Stepwise edits to a minibinder against a DUF924 domain-containing protein

The target was a DUF924 domain-containing protein from Pseudomonadota.

Target sequence: MPTPEDVLQFWFDPAAGVHWFDRDDAFDAQVRERFGAVLAAATRGELDGWSATPDGWLALLIVLDQFSRNIYRDDARAWAHDAKAQALAVEGIARADDQRIAPLRRLFAYLPLEHAEDLSLQRHCVQLFERLVGQLPAGQRAQFENFLDYARRHHDVIERFGRFPHRNAVLGRSSTEAEQAYLARPGSGF

Starting binder sequence: MFDDDDFFDEEEREMLRRMFKRVMRMLEERMEELAENPDEESREEYEELLQIFIDLISIMMMMFHP

Modelled complex:
Amino acid sequence: MPTPEDVLQFWFDPAAGVHWFDRDDAFDAQVRERFGAVLAAATRGELDGWSATPDGWLALLIVLDQFSRNIYRDDARAWAHDAKAQALAVEGIARADDQRIAPLRRLFAYLPLEHAEDLSLQRHCVQLFERLVGQLPAGQRAQFENFLDYARRHHDVIERFGRFPHRNAVLGRSSTEAEQAYLARPGSGF
Amino acid sequence: MFDDDDFFDEEEREMLRRMFKRVMRMLEERMEELAENPDEESREEYEELLQIFIDLISIMMMMFHP
């Protein structure tokens, strides 16, 4: 069984970073082959002990929030464990575990909140990215301002619709007329 | 900046995505090479390339999702 260190070494290798925000079937197959059993165990609660350290906590969030999305493309199972990832993220942030990992890695500690169909969590996510940007030297802020801008885009969608309309088709949810107009715009899936 | 930045067609967006991925792959390969033979100069170059790599990641995120 892969360890927290195995997850983090894999995910934060630049070779994996090329694929963080892009769909690539070969990369997804690699994640499924290496970490499919880890995801299954995480969803059953068998890996909850990983959250005892900041690195284990981050690894568990990546498994639940990111690997699920790599493994389950166009499938509601991509989002099935978001509530667990959100709760774990909130708990670790309350412990200040995010402050014990490097700034770039905090992106993945906060993404579970950014993915939440919950306005309170969306506001919290924006505040976390605002704090992160404010803590950084001027030379690094522009990179993280892009992450903050993206968090604000997610917040605005949840503020407007209460949910992510781009998930409706896969979840079997009927889109409202306003959501249909939104979905007709380029870039509505983020 | 442009008349209709929101109206990049799907072909133009896909071409830009492929370009960014190619550049990111080139950076990744150079960073791997530098990591194999670390000295002070190689570490400095690695850090510079890493900042560019993170820049590209943030642009990819904003332009193409998750």

All structures here were computed rather than measured, so read every effect on binding as a prediction.

Step 1. R17Q+S58L changed both binder helices. R17, in the first, had formed a salt bridge with target D22. S58, in the second, had sat against target Q143, N146 and F147 and hydrogen-bonded to N146. With the starting sequence as the working design and baseline, the pair sharply lowered predicted affinity. The variant could not be placed reliably on the target. Glutamine lacks arginine's charge, and leucine replaces a small hydroxyl-bearing side chain with a bulky nonpolar one, so either edit could have been responsible.

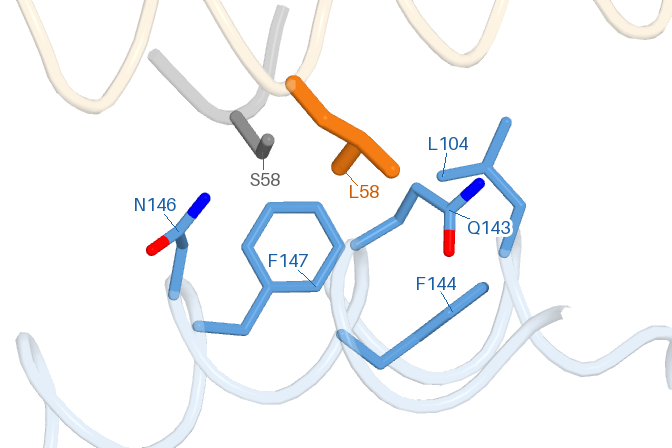
S58L beside target Q143, N146 and F147, with the old side chain in gray, the new one in orange and target residues in blue. Throughout, dashed lines are the polar contacts of just the one model drawn; the text counts only contacts that most of the models share.

Step 2. K21F+I57D replaced a binder lysine that had paired with target D22 and D24, and an isoleucine that had rested on target W20, F21 and F147. For this variant, the model expected binding to fall steeply. No dependable pose emerged. Phenylalanine cannot form salt bridges, and aspartate is costly to bury among aromatic rings, but the two effects could not be separated.

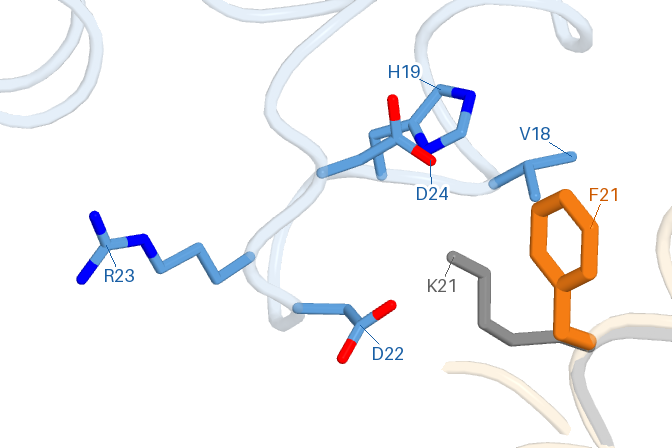
K21F near target D22 and D24, with the variant laid onto the earlier design's pose.

Step 3. F53D altered a ring in the binder's second helix that had lain across target P14, G17 and V18. Predicted verdict: a large loss. The binder's position became uncertain. This edit came alone, so the loss belonged to position 53. The ring had probably shielded a nonpolar patch, where a short, charged side chain would cover little and find no partner.

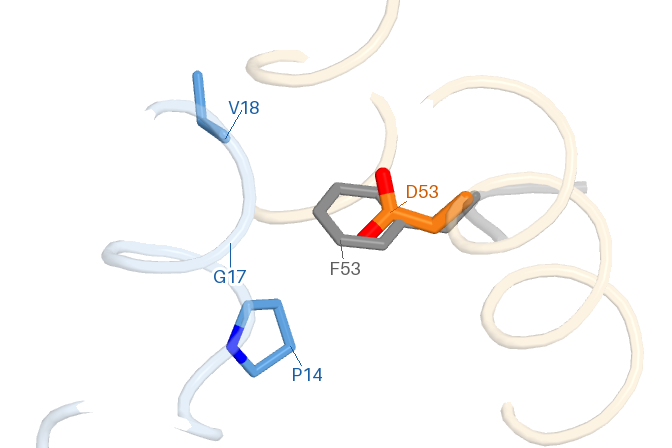
F53D by target P14, G17 and V18, with the variant laid onto the earlier design's pose.

Step 4. P66L changed the binder's last residue, a loop proline that had touched target F21. In predicted binding, the variant badly underperformed the working design. The model gave no trustworthy arrangement of the complex. Leucine is also nonpolar, so proline's compact shape or its restraint on the backbone may have been what mattered.

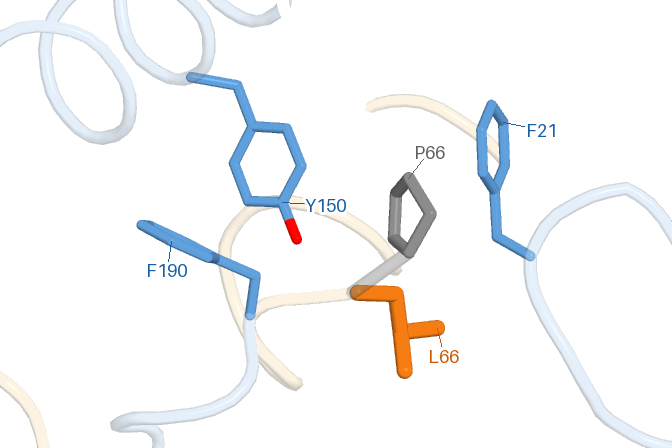
P66L near target F21, Y150 and F190.

Step 5. F64I+P66K edited F64, a residue late in the second helix with no persistent target contact, together with the same proline beside target F21. This variant was predicted to bind the target much worse. Its placement was again doubtful. Losing proline might have been enough, given step 4, although F64I could have contributed.

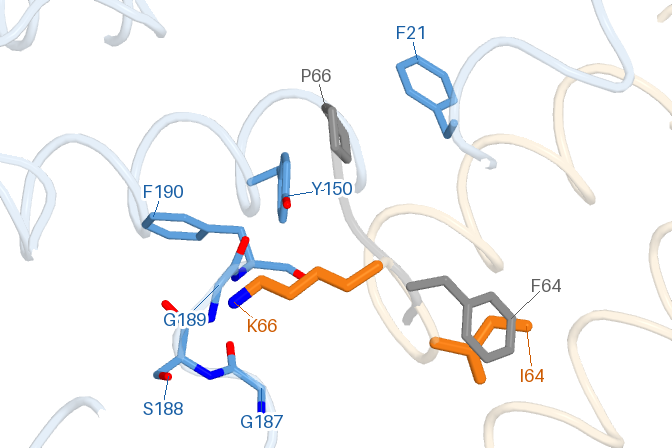
F64I+P66K near target F21, Y150 and F190, with the variant laid onto the earlier design's pose.

Step 6. P66F put an aromatic ring in place of the proline that had met target F21. Against the working design, it lowered predicted affinity, though less severely than leucine had. No convincing pose was found. Aliphatic, charged and aromatic replacements had all appeared in losing variants, which suggested a preference for proline itself.

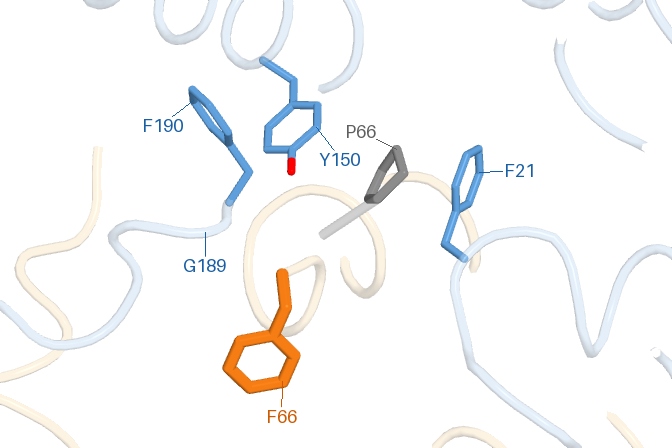
P66F near target F21, Y150 and F190.

Step 7. E28M+Q51K changed a first-helix glutamate that had leaned on target P14 and A15, close to the like-charged target D13, and a second-helix glutamine that had hydrogen-bonded to target Q143. Here the model expected binding to fall. The complex could not be modeled with confidence. Any relief of repulsion from D13 was apparently outweighed, and the cost could not be assigned to either edit.

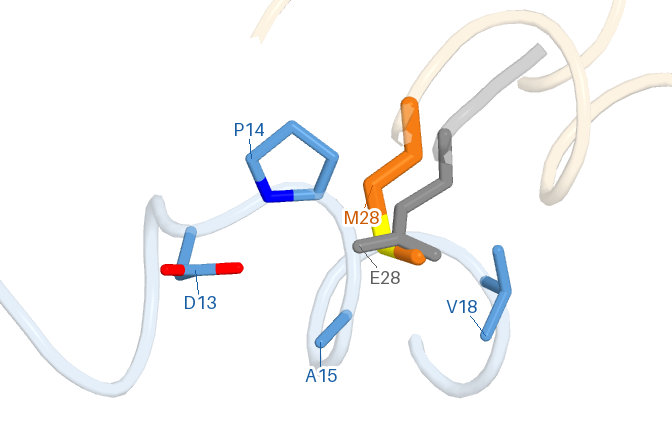
E28M beside target D13, P14, A15 and V18.

Step 8. Q51N+M61Q shortened the glutamine bonded to target Q143 and replaced a second-helix methionine that had nestled against target F21, F147 and Y150. Predicted verdict: a gain, and the variant became the working design. N51 made a backbone hydrogen bond with Q143. Q61 kept F21 and Y150 but left F147, while binder H65 lost touch with target F190. Glutamine offers roughly methionine's reach with a polar tip, which may have suited a site near target E114. The contacts alone did not explain the gain, and neither edit was tested singly.

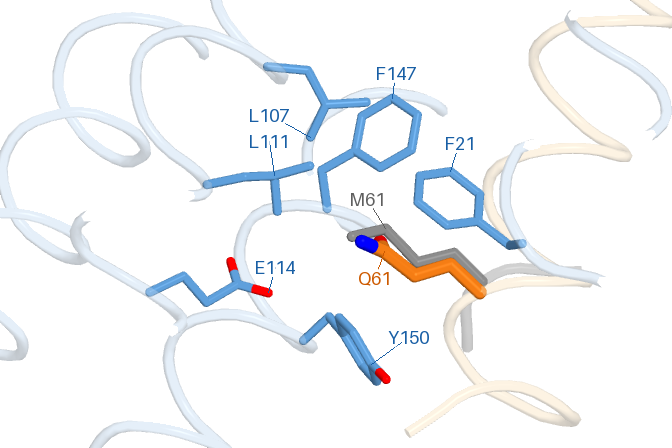
M61Q among target F21, E114, F147 and Y150.

Step 9. D5V+Q61K changed an aspartate in the binder's opening loop that had only grazed target P186, and the glutamine lying on target F21 and Y150. The variant's predicted binding underperformed the working design. V5 made no lasting contact. K61 touched F21, F147 and Y150 and formed a salt bridge with target E114, but neighboring binder M62 lost its contacts with target D149, Y150 and R153. The new ion pair may have come at the price of that neighbor's fit, though D5V could not be ruled out.

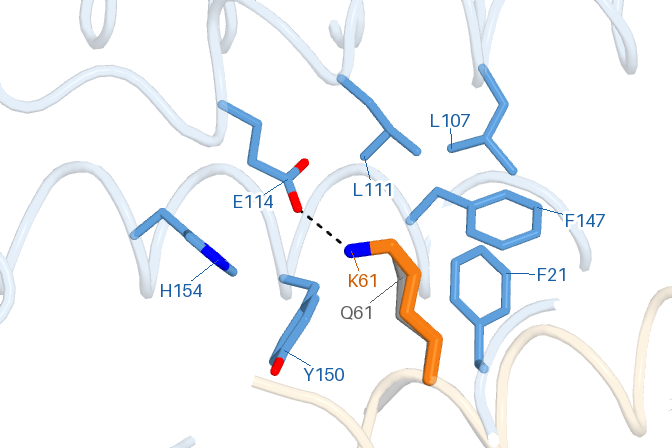
Q61K among target F21, E114, F147 and Y150.

Step 10. R25E reversed the charge of a first-helix residue that had contacted target V18 and formed a salt bridge with target D24. This variant was predicted to bind the target better, and it became the working design. E25 merely brushed V18. Binder E28 gained contact with V18, and binder K21 stopped packing against target D22. The edit alone earned the gain, although giving up a salt bridge did not explain it. One possibility was that the helix settled more comfortably over V18.

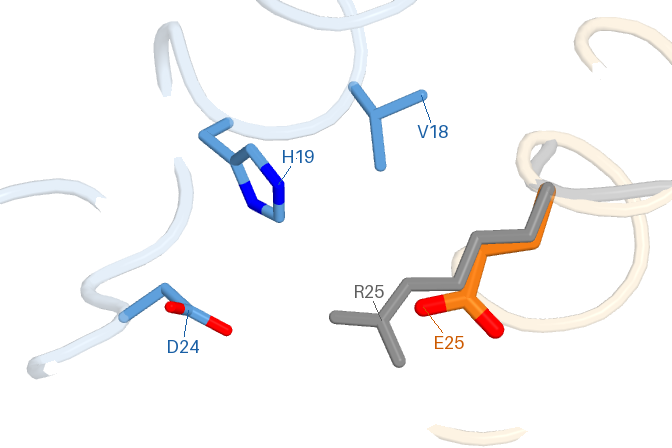
R25E near target V18, H19 and D24.

Step 11. D3Y replaced an aspartate in the opening loop that had made no regular contact with the target. Relative to the working design, it kept predicted affinity at about baseline and was not carried forward. Y3 also stayed clear of the target, so its ring probably had nothing to bind.

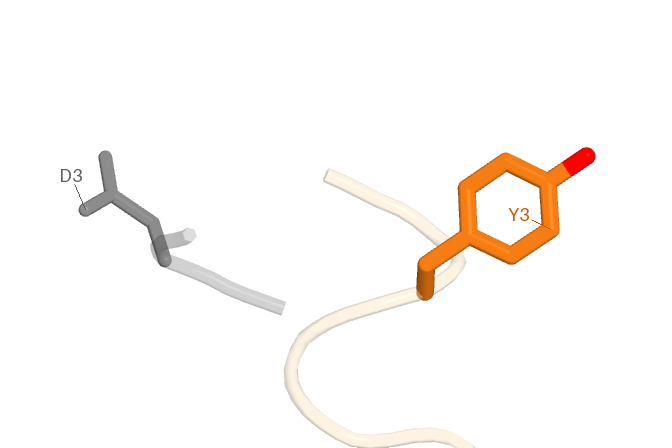
D3Y, with the old binder laid onto the new pose and no target residue close enough to be drawn.

Step 12. I57A+M62L changed two second-helix residues. I57 had rested on target W20, F21 and F147, and M62 had touched target N146 and D149, with a backbone hydrogen bond to R153. For this pair, the model expected binding to rise, and both edits entered the working design. A57 retained only F21, but binder I54 now reached W20. L62 kept methionine's contacts and also packed against Y150 and R153, while binder H65 lost a backbone hydrogen bond with Y150. Alanine may have let the helix sit closer, and branched leucine may have filled its site better. Both favor helices and are nonpolar, unlike the aspartate tried at 57 in step 2. Neither could be credited alone.

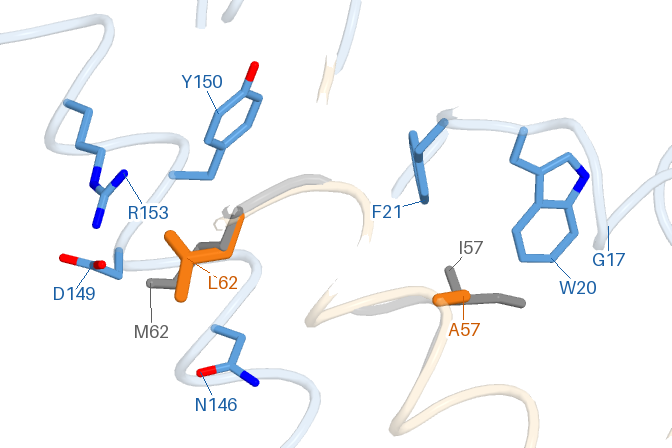
I57A+M62L beside target W20, F21, N146, D149, Y150 and R153.

Step 13. F53I+Q61R replaced the ring covering target P14, G17 and V18 and the glutamine against target F21 and Y150. Predicted verdict: a large loss. The binder no longer had a well-defined position. Isoleucine is nonpolar but lacks a broad, flat face, so the result agreed with a need for the ring at 53. Arginine could also have been to blame.

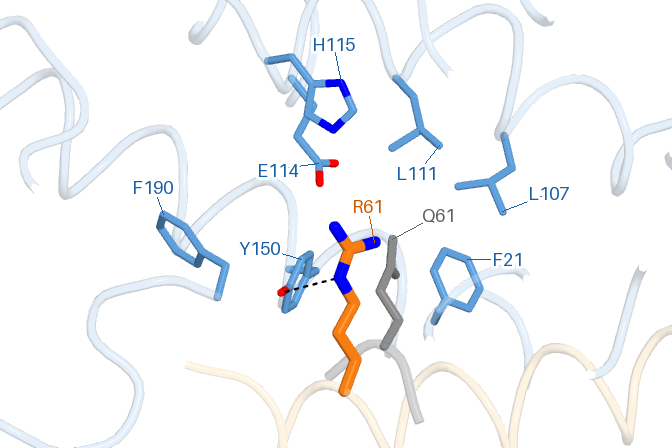
Q61R near target F21, E114, Y150 and F190.

Step 14. K21R+M24Y enlarged two first-helix side chains. Binder K21 had by then touched target V18, hydrogen-bonded to H19 and paired with D22, while M24 had lain on V18. In predicted binding, the variant fell far short of the working design. R21 kept the salt bridge and bonded to the backbone of target R23, but left V18 and H19. Y24 still touched V18. Elsewhere, binder E28 lost target V18, I54 lost W20, and L62 lost its backbone bond with R153. Losses across both helices suggested that added bulk at one or both positions had shifted the binder.

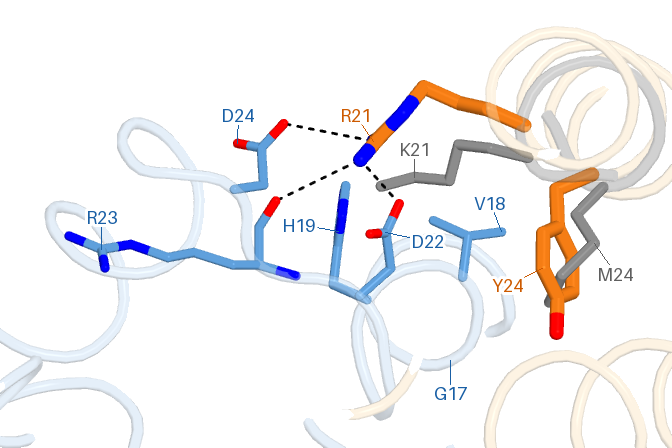
K21R+M24Y near target V18, H19, D22 and R23.

Step 15. Q61R+F64W changed the glutamine on target F21 and Y150, and a phenylalanine without a consistent target contact. This variant was predicted to bind the target worse. R61 contacted F21, F147 and Y150 and formed a salt bridge with target E114, while W64 found no stable partner. Binder H65 regained its backbone bond with Y150, but L62 lost its own with R153. As in step 9, a positive residue at 61 reached E114 while position 62 lost contact. That hinted at a trade-off, though each case included a second edit.

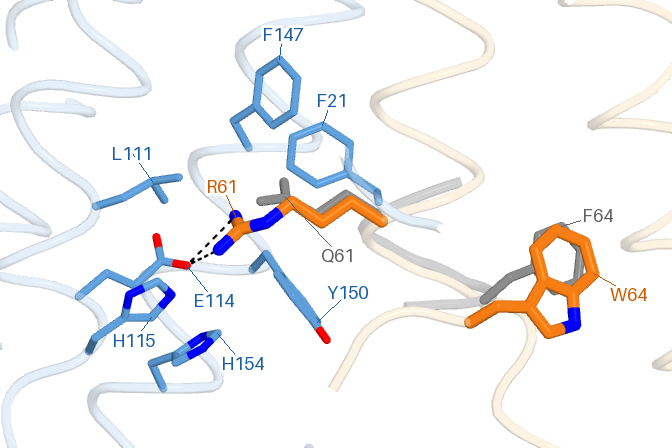
Q61R+F64W near target F21, E114, F147 and Y150.

The best design was the one from step 12, carrying R25E+Q51N+I57A+M61Q+M62L. Its predicted binding was far better than the start's, and its interface was modeled with confidence.

Final binder sequence: MFDDDDFFDEEEREMLRRMFKRVMEMLEERMEELAENPDEESREEYEELLNIFIDLASIMQLMFHP

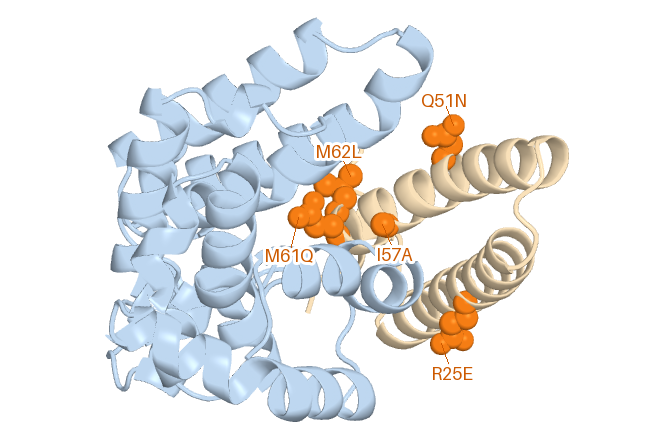
The whole final complex, with the target in pale blue, the binder in pale orange and side chains that differ from the start as orange spheres.

For this target, the predictions favored nonpolar coverage of its P14, G17 and V18 patch. Binder F53 had the clearest support there, with M24, E28 and M31 alongside it. Binder R17 and K21 supplied positive charge to target D22, yet glutamate was preferred to arginine at 25. Along the second helix, the favored combination was asparagine at 51, isoleucine at 54 against target W20 and L104, aspartate at 55 bonded to Q143, alanine at 57 against F21, serine at 58 bonded to N146, neutral glutamine at 61 against F21 and Y150, and leucine at 62 against the target helix from N146 to R153. Binder H65 also met F21 and Y150. Much of this rested on paired edits or on contacts never tested by an edit.

The predictions argued most directly against aspartate at 53 and against replacing P66, even though that proline was not among the final design's main contacts. More tentatively, they disfavored negative charge at 57, positive charge at 61 and extra bulk at 21, 24 or 58. They also favored judging each edit by the whole interface, since variants that added a salt bridge lost ground while one that gave up a salt bridge improved.